Side-chain swaps in an antibody Fv against a Marfavirus NifU-domain protein

The target was the NIF system FeS cluster assembly NifU N-terminal domain-containing protein from Marfavirus.

Target sequence, possibly a single domain: MKTVEIQRHIIAHVQVEVSNGYTQDLMIEVRGSTIFFRSRGKCTECNTMAAKAHAGKAINAAVALIPEMCDYERNEIGRLVLGLI

Starting Fv, with VH and VL each numbered sequentially: VH: EVQLVESGGGLVQPGGSLRLSCATSGYTFTSYVIHWMRQAPGKGLEWVAGIVPKYGLTSHNQRFMDRFTISVDKSTSTAYMQMNSLRAEDTAVYYCARLTVPYDNWAVKYFDVWGQGTLVTVSS VL: DIQMTQSPSSLSASVGDRVTITCRASQDIDDELNWYQQKPGKAPKLLIYYADRLQSGVPSRFSGSGSGTDYTLTISSLQPEDFATYYCQQVEAIPFTFGQGTKVEIK

Predicted starting complex, target first:
């Protein structure tokens, strides 16, 4: 039997800093060339090529589903996720 | 000075376990990604796994079938790799390395600092 | 998985020679390729990243070139300290993969 290989499949829950010092759960899922973000019942996505090409602009747009997330957190989460994959 | 120092290697019987450590110093631990590579005696390099210390996010080479897991302790700036169900073919020098992604170009990824390595020998 | 094939596997050269090592990826890796030098008993040392960028502290006799699937490391005038094994590595996607290495030996 030949199993279908999933080249990149990563799922994690992380706690991201939002304004006023609170944290919010963010689920990150990487499938192939797509990064999915989920929080509070909503989902956004970003293509890895778009994220690389625009210095995180596309990832920042995708994680905007937590509008209270600190700006530095948005930049770090995208940059560091790309360093993992 | 940026340093990564591996430890925890040694001789272990097949089926055994070891935990490797990667102690880091001289830089902001949570601003970089840590990856593990290995090199069997007289062979080339192979990527094993990676972790984003800031978030605990991990990636793994599927060929190791979840036998190796990685974690961090942010309070000591140390990464760990737990190796289970070890086999003779896991005999290698294991390296940790820091991966840099520049703020202004996220397509650029490179391993600029490596530890000295720690030898794991799996034999009866 | 992206396969990386280095050529040659080994070569013999004299001090002062120009050395060229090639690395071919099984698919386009969009310049996401690094070159490392490794001496016996030591960790790899980064030489070139992003196909053609020289790492700080690395002598200018080392250079990288190429695009798409075909990449080259060049040592313009080989020095005694350059006898080592050289590896390319793609970092376009996990699993990050290395070439099998090229051993550069003294003639």
């Amino acid at each position: 039997m030949k199993t279908v290989e999933i080249q990149r499949h990563i799922i994690a829950h992380v706690q991201v800093e939002v304004s006023n010092g609170y944290t919010q759960d963010l689920m990150i899922e990487v499938r192939g060339s797509t990064i999915f973000f989920r929080s509070r019942g909503k989902c956004t996505e970003c293509n890895t090529m778009a994220a690389k090409a625009h210095a995180g602009k596309a990832i920042n747009a995708a994680v905007a589903l937590i509008p209270e997330m600190c700006d530095y957190e948005r930049n770090e989460i995208g940059r560091l996720v790309l360093g993992l994959i | 000075e940026v340093q990564l120092v591996e430890s925890g290697g040694g001789l272990v019987q097949p089926g055994g376990s070891l935990r490797l450590s990667c102690a880091t110093s001289g830089y902001t631990f949570t601003s970089y990604v840590i990856h593990w590579m290995r090199q069997a005696p007289g062979k080339g390099l192979e990527w094993v796994a990676g972790i984003v210390p800031k978030y605990g996010l991990t990636s793994h080479n599927q060929r190791f079938m979840d036998r190796f897991t990685i974690s961090v302790d942010k309070s000591t700036s140390t990464a760990y790799m737990q190796m289970n169900s070890l086999r003779a073919e896991d005999t290698a020098v294991y390296y940790c390395a820091r991966l840099t992604v520049p703020y202004d170009n996220w397509a650029v990824k490179y391993f600029d600092v490596w530890g000295q390595g720690t030898l794991v020998t799996v034999s009866s | 998985d992206i396969q990386m094939t280095q050529s040659p596997s080994s070569l013999s050269a004299s001090v002062g020679d120009r050395v060229t090592i090639t690395c071919r990826a099984s698919q386009d890796i969009d310049d996401e390729l690094n070159w490392y030098q490794q001496k016996p008993g030591k960790a790899p040392k980064l030489l070139i990243y992003y196909a053609d960028r020289l790492q700080s502290g690395v002598p200018s006799r080392f250079s990288g070139s190429g695009s798409g699937t075909d990449y080259t490391l060049t040592i313009s005038s080989l020095q005694p300290e350059d006898f080592a094994t050289y590896y390319c590595q793609q970092v376009e996607a996990i699993p990050f993969t290395f070439g099998q290495g090229t051993k550069v030996e003294i003639k």

All structures and effects described here were predicted by computation, and none was measured in an experiment.

1. The first candidate combined VH V52S, VH Y55H and VL F96P. VH V52 had rested on target L80 and L84, VH Y55 had lain against target V14, I77 and E73 while hydrogen-bonding to E73, and VL F96 had covered target I85. Our model suggested that these swaps severely hindered recognition, so the starting design remained the baseline. No reliable complex emerged. Each swap removed nonpolar surface, a plausible cause, but their effects could not be separated.

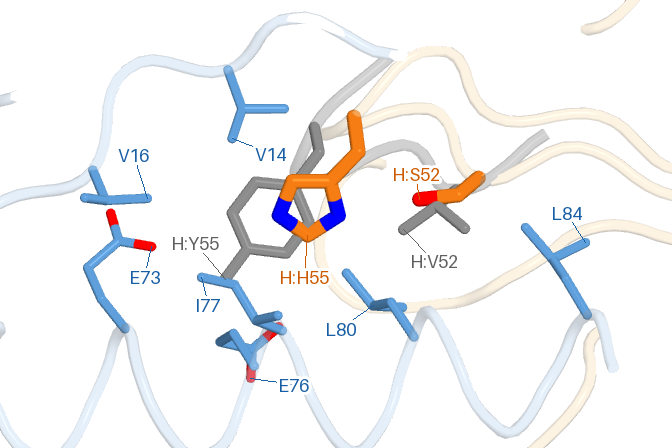
VH Y55H and V52S near target V14, E73, I77, L80 and L84, with old side chains gray, new ones orange and target residues blue. Here and below, any dashes link polar atoms that lie close in one sampled model; the text counts only contacts that most of the models share.

2. Next came VH V33P, T58L and L99D. VH V33 had contacted target L80, G83 and L84, VH T58 had only grazed target I10 and L84, and VH L99 had sat against target G83. Predicted affinity fell steeply, and the baseline stood. The binding geometry was uncertain. Proline may have distorted CDR-H1, or aspartate may have been costly to bury against the target's helix.

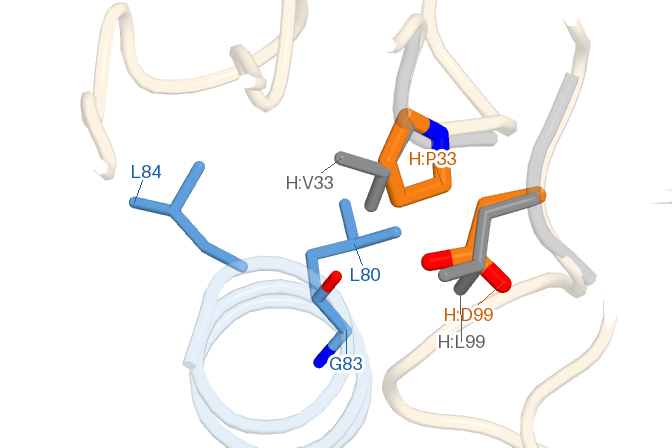
VH V33P and L99D, laid onto the baseline pose, beside target L80, G83 and L84.

3. VH L57R changed a single CDR-H2 leucine that had touched target A12 and L84. With this variant, binding was expected to drop far below the baseline, and it was discarded. The model could not place the Fv with confidence. The leucine had faced a hydrophobic patch between a target strand and helix, where an arginine would probably give up water without finding a compensating charge.

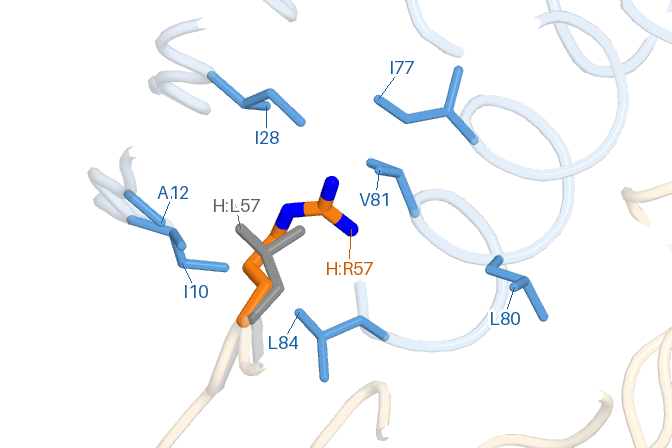
VH L57R, laid onto the baseline pose, among target I10, A12, I28, V81 and L84.

4. This candidate carried VH Y55H, VH D104Y and VL F96L. VH Y55 had engaged target V14, E73 and I77, VH D104 had brushed target A55, and VL F96 had met target I85. With these in place, the modelled target was engaged much worse than by the baseline, which was kept. Again there was no trustworthy pose. As in candidate 1, VH Y55 and VL F96 had changed together, suggesting that at least one of those rings mattered.

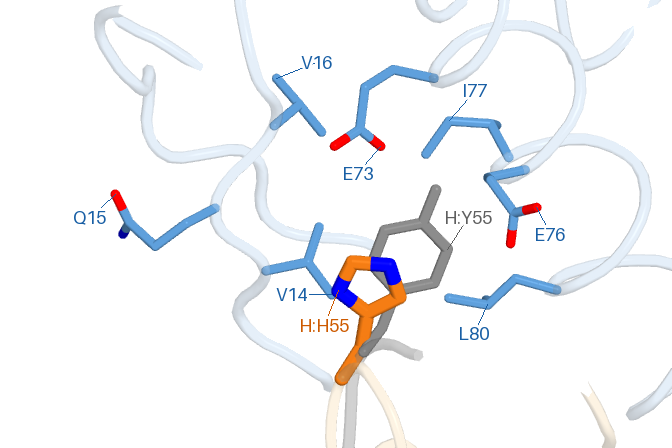
VH Y55H near target V14, E73, E76, I77 and L80.

5. One change was made here, VH T58W, where the threonine had made only glancing contact with target I10 and L84. The predicted outcome was a decline, so threonine stayed. Tryptophan touched the same residues just as lightly. VH L57 gained target I10, but VH V33 lost target L84 and VH A107 lost target K52. The added bulk may have shifted the fit without finding a pocket of its own.

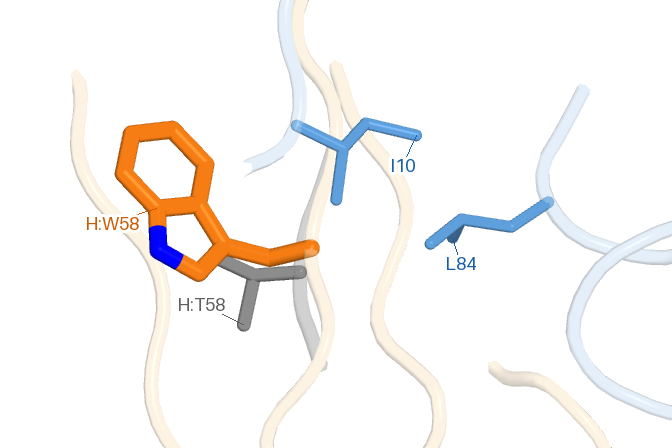
VH T58W beside target I10 and L84.

6. VH K109E reversed a charge in CDR-H3. The lysine had hydrogen-bonded to the backbone of target L82, while lying close to the likewise positive target K52. Our model suggested that the swap greatly hindered recognition, and the baseline held. No dependable complex was found. Any relief of repulsion was probably outweighed by losing the hydrogen bond, since glutamate cannot donate one to a backbone carbonyl.

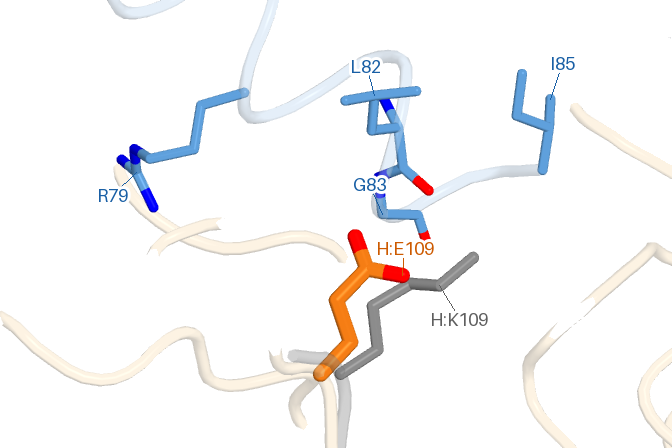
VH K109E, laid onto the baseline pose, near target R79, L82, G83 and I85.

7. The swaps were VH L57D, VH V101T and VL A93L. VH L57 had touched target A12 and L84, VH V101 had held target R79 through close contact and a backbone hydrogen bond, and VL A93 had skimmed target R8 and I85. Predicted affinity weakened sharply, and none was kept. The pose was unresolved. A charge facing the hydrophobic patch was again a suspect, although the other swaps could have contributed.

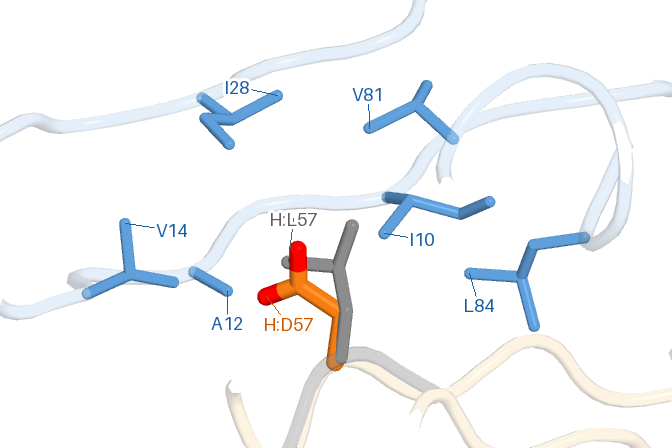
VH L57D, laid onto the baseline pose, among target I10, A12, V14, V81 and L84.

8. Here VH L57M accompanied VH W106T and VL E32W. VH L57 had met target A12 and L84, VH W106 had spread across target A55, G56, I59, N75, G78, R79 and L82, and VL E32 had formed a salt bridge with target K52. Binding was expected to decrease relative to the baseline, which stayed unchanged. The methionine extended its reach to target I10, I28 and V81. However, VH T106 made no lasting contact, VL W32 touched target K52 without the salt bridge, and VL I94 lost its backbone hydrogen bond to target I85. Those losses probably outweighed any gain.

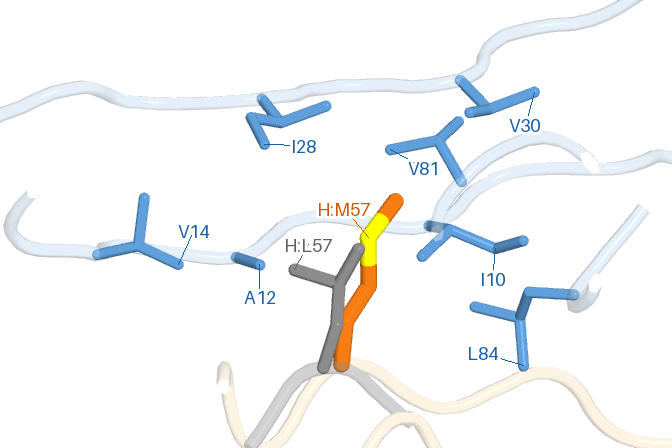
VH L57M among target I10, A12, I28, V81 and L84.

9. VH Y103R replaced a tyrosine that had hydrogen-bonded to target E76 and R79 and leaned on R79. With arginine in place, the modelled target was engaged about as well as by the baseline, and tyrosine was retained. The arginine formed a salt bridge with target E76 and a hydrogen bond with target Y72, but it also brought positive charge against target R79, and VH A107 lost target K52. Gains and costs seemed to cancel.

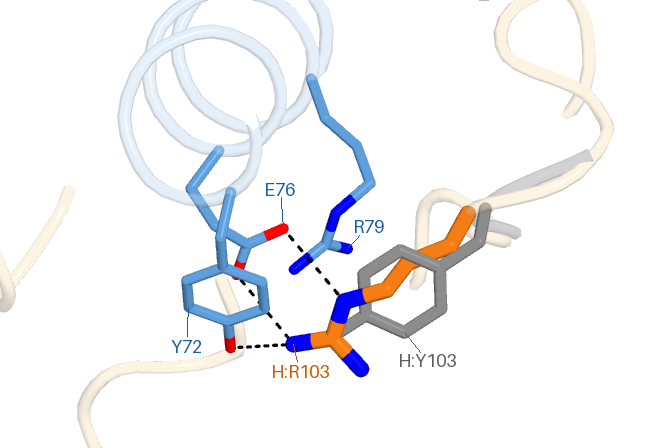
VH Y103R beside target Y72, E76 and R79.

10. The binder was changed by VH L57E, L99I and P102I. The old residues had contacted, respectively, target A12 and L84, target G83 and, faintly, target R79. The predicted outcome was a steep decline, leaving the baseline in place. No credible arrangement emerged. Glutamate fitted the pattern of poor results with charge at VH 57, though losing the proline might also have loosened CDR-H3.

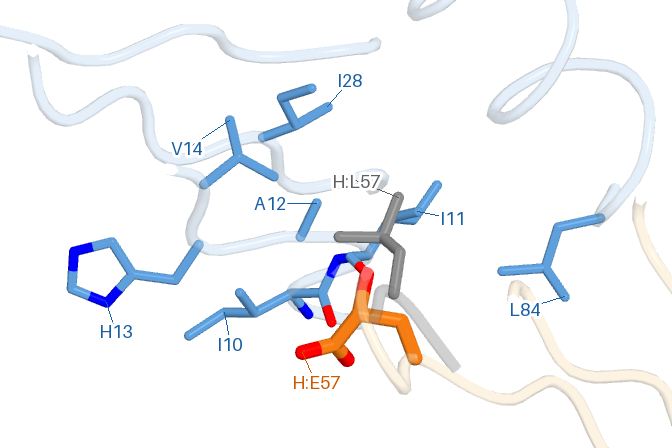
VH L57E near target I10, A12, V14, I28 and L84.

11. This candidate joined VH S59G, VH Y103N and VL E92L. VH S59 had touched target I10 and L84 and hydrogen-bonded to the L84 backbone, VH Y103 had bonded to target E76 and R79, and the VL E92 backbone had bonded to target K52. Our model suggested that the set strongly hindered recognition, so it was dropped. VL L92 kept its backbone bond, but glycine lost the serine's, and asparagine bonded to target N75 and R79 without the tyrosine's packing. VH V33 and H35 also lost target L84. A looser hold around that leucine probably contributed, despite small gains elsewhere.

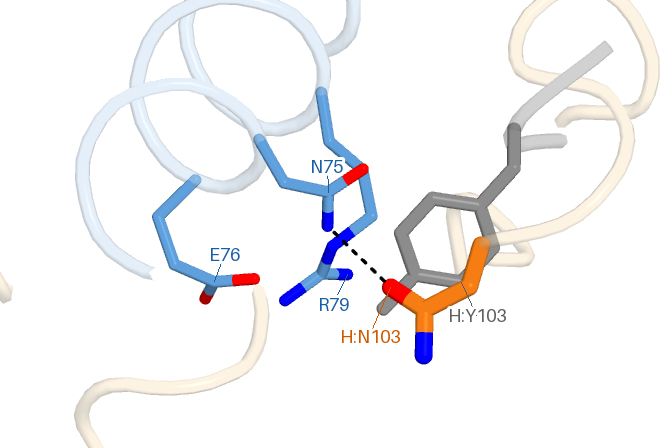
VH Y103N beside target N75, E76 and R79.

12. The swaps were VH Y32F, VH L57M and VL E92Q. VH Y32 had grazed target L80, VH L57 had contacted target A12 and L84, and VL E92 had made its backbone hydrogen bond to target K52. Predicted affinity improved, and all three were carried into a new baseline. VH F32 remained peripheral, and VL Q92 only brushed target K52 and I85. The methionine again added target I10, I28 and V81, this time with VH W106 and VL E32 intact. A flexible, uncharged chain filling the patch was a plausible explanation, but no candidate tested it alone.

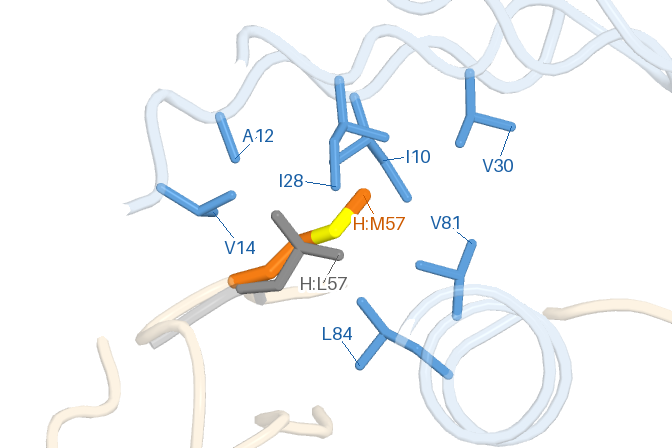
VH L57M with target I10, A12, V14, I28, V81 and L84 around it.

13. VH L99V shortened the leucine that had rested on target G83. Binding was expected to increase over the baseline, and this candidate became the new one. The valine itself scarcely reached target G83. However, VH T100 gained a hydrogen bond to target R79, VH V101 gained target L82 and VH W106 gained target K52, while VH S31 lost its backbone bond to R79. The smaller side chain may have let CDR-H3 settle against the helix, room that the isoleucine of candidate 10 might not have offered.

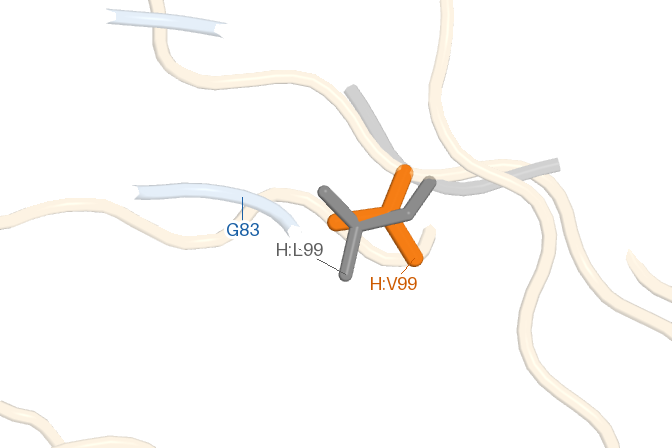
VH L99V beside target G83.

14. Next came VH F32I, S59I and A107K. VH F32 had lightly touched target L80, VH S59 had contacted target L84 and bonded to its backbone, and VH A107 had met target K52. With these in place, the modelled target was engaged far worse than by the baseline, and they were set aside. VH I59 touched target I10 and L84 but could not replace the hydroxyl's bond, while VH K107 put a positive side chain against target K52. The hydrogen bonds from VH Y55 to target E73 and from VH T100 to target R79 also disappeared. These polar losses probably mattered more than the added packing.

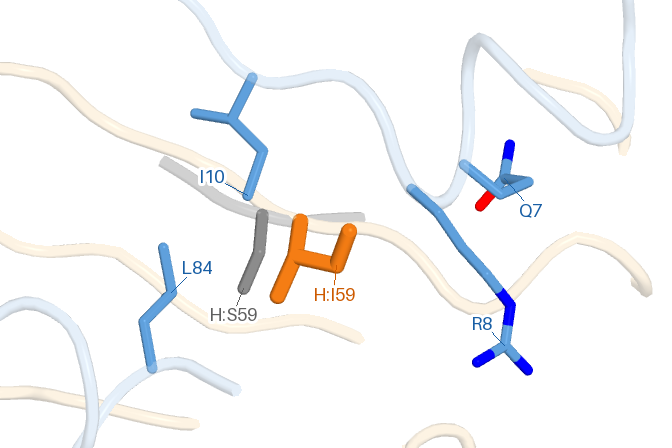
VH S59I near target Q7, R8, I10 and L84.

15. The changes were VH T58V, Y103G and K109F. VH T58 had skimmed target I10 and L84, VH Y103 had contacted and hydrogen-bonded to target E76 and R79, and VH K109 had bonded to the target L82 backbone while touching G83 and I85 near K52. The predicted outcome was a large decline, and the baseline stayed. Valine remained marginal, glycine made no stable contact, and phenylalanine kept only target G83. VH T100 and V101 both lost their bonds to target R79, suggesting that CDR-H3 had lost much of its grip.

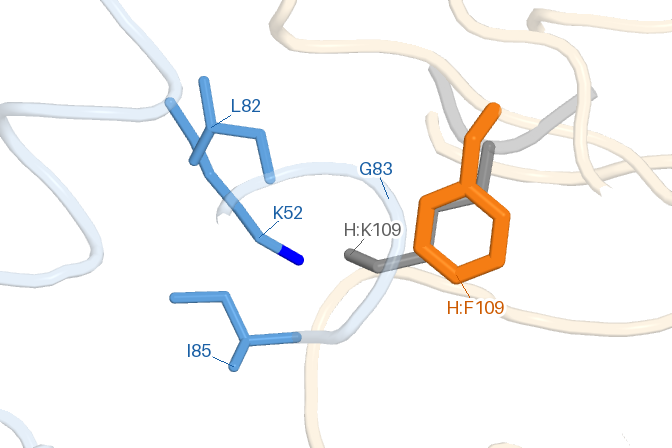
VH K109F near target K52, L82, G83 and I85.

The best design overall was candidate 13, carrying VH Y32F, L57M and L99V with VL E92Q. It was predicted to bind far better than the start, through a confidently modelled interface.

Final sequence: VH: EVQLVESGGGLVQPGGSLRLSCATSGYTFTSFVIHWMRQAPGKGLEWVAGIVPKYGMTSHNQRFMDRFTISVDKSTSTAYMQMNSLRAEDTAVYYCARVTVPYDNWAVKYFDVWGQGTLVTVSS VL: DIQMTQSPSSLSASVGDRVTITCRASQDIDDELNWYQQKPGKAPKLLIYYADRLQSGVPSRFSGSGSGTDYTLTISSLQPEDFATYYCQQVQAIPFTFGQGTKVEIK

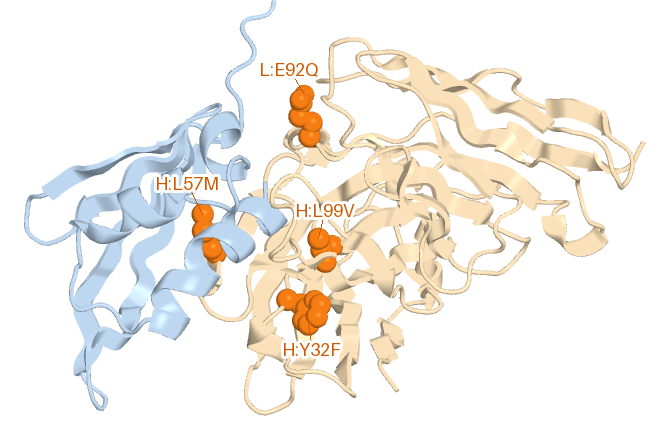
The final complex, with the target pale blue, the binder pale orange and the side chains that differ from the start as orange spheres.

The predictions favored nonpolar cover over the target's L80 to I85 stretch and the adjoining strands. VH V33 and V52 covered target L80 and L84, VL I94 and F96 covered target I85, and VH M57 reached toward target I10, A12, I28 and V81. Large aromatics at VH 55 and 106 flanked this region, while a compact valine suited VH 99.

They also favored keeping the polar anchors. VH H35, S59 and K109 hydrogen-bonded to the target backbone at G83, L84 and L82, respectively, and VL E32 paired with target K52. VH T100, V101 and Y103 held target R79, with arginine an even trade at VH 103. The clearest things to avoid were charge at VH 57, glutamate at VH 109 and tryptophan at VH 58. Shrinking the contacting aromatics or removing the VH S59 hydroxyl also looked unfavorable, though those swaps were only tried in combination.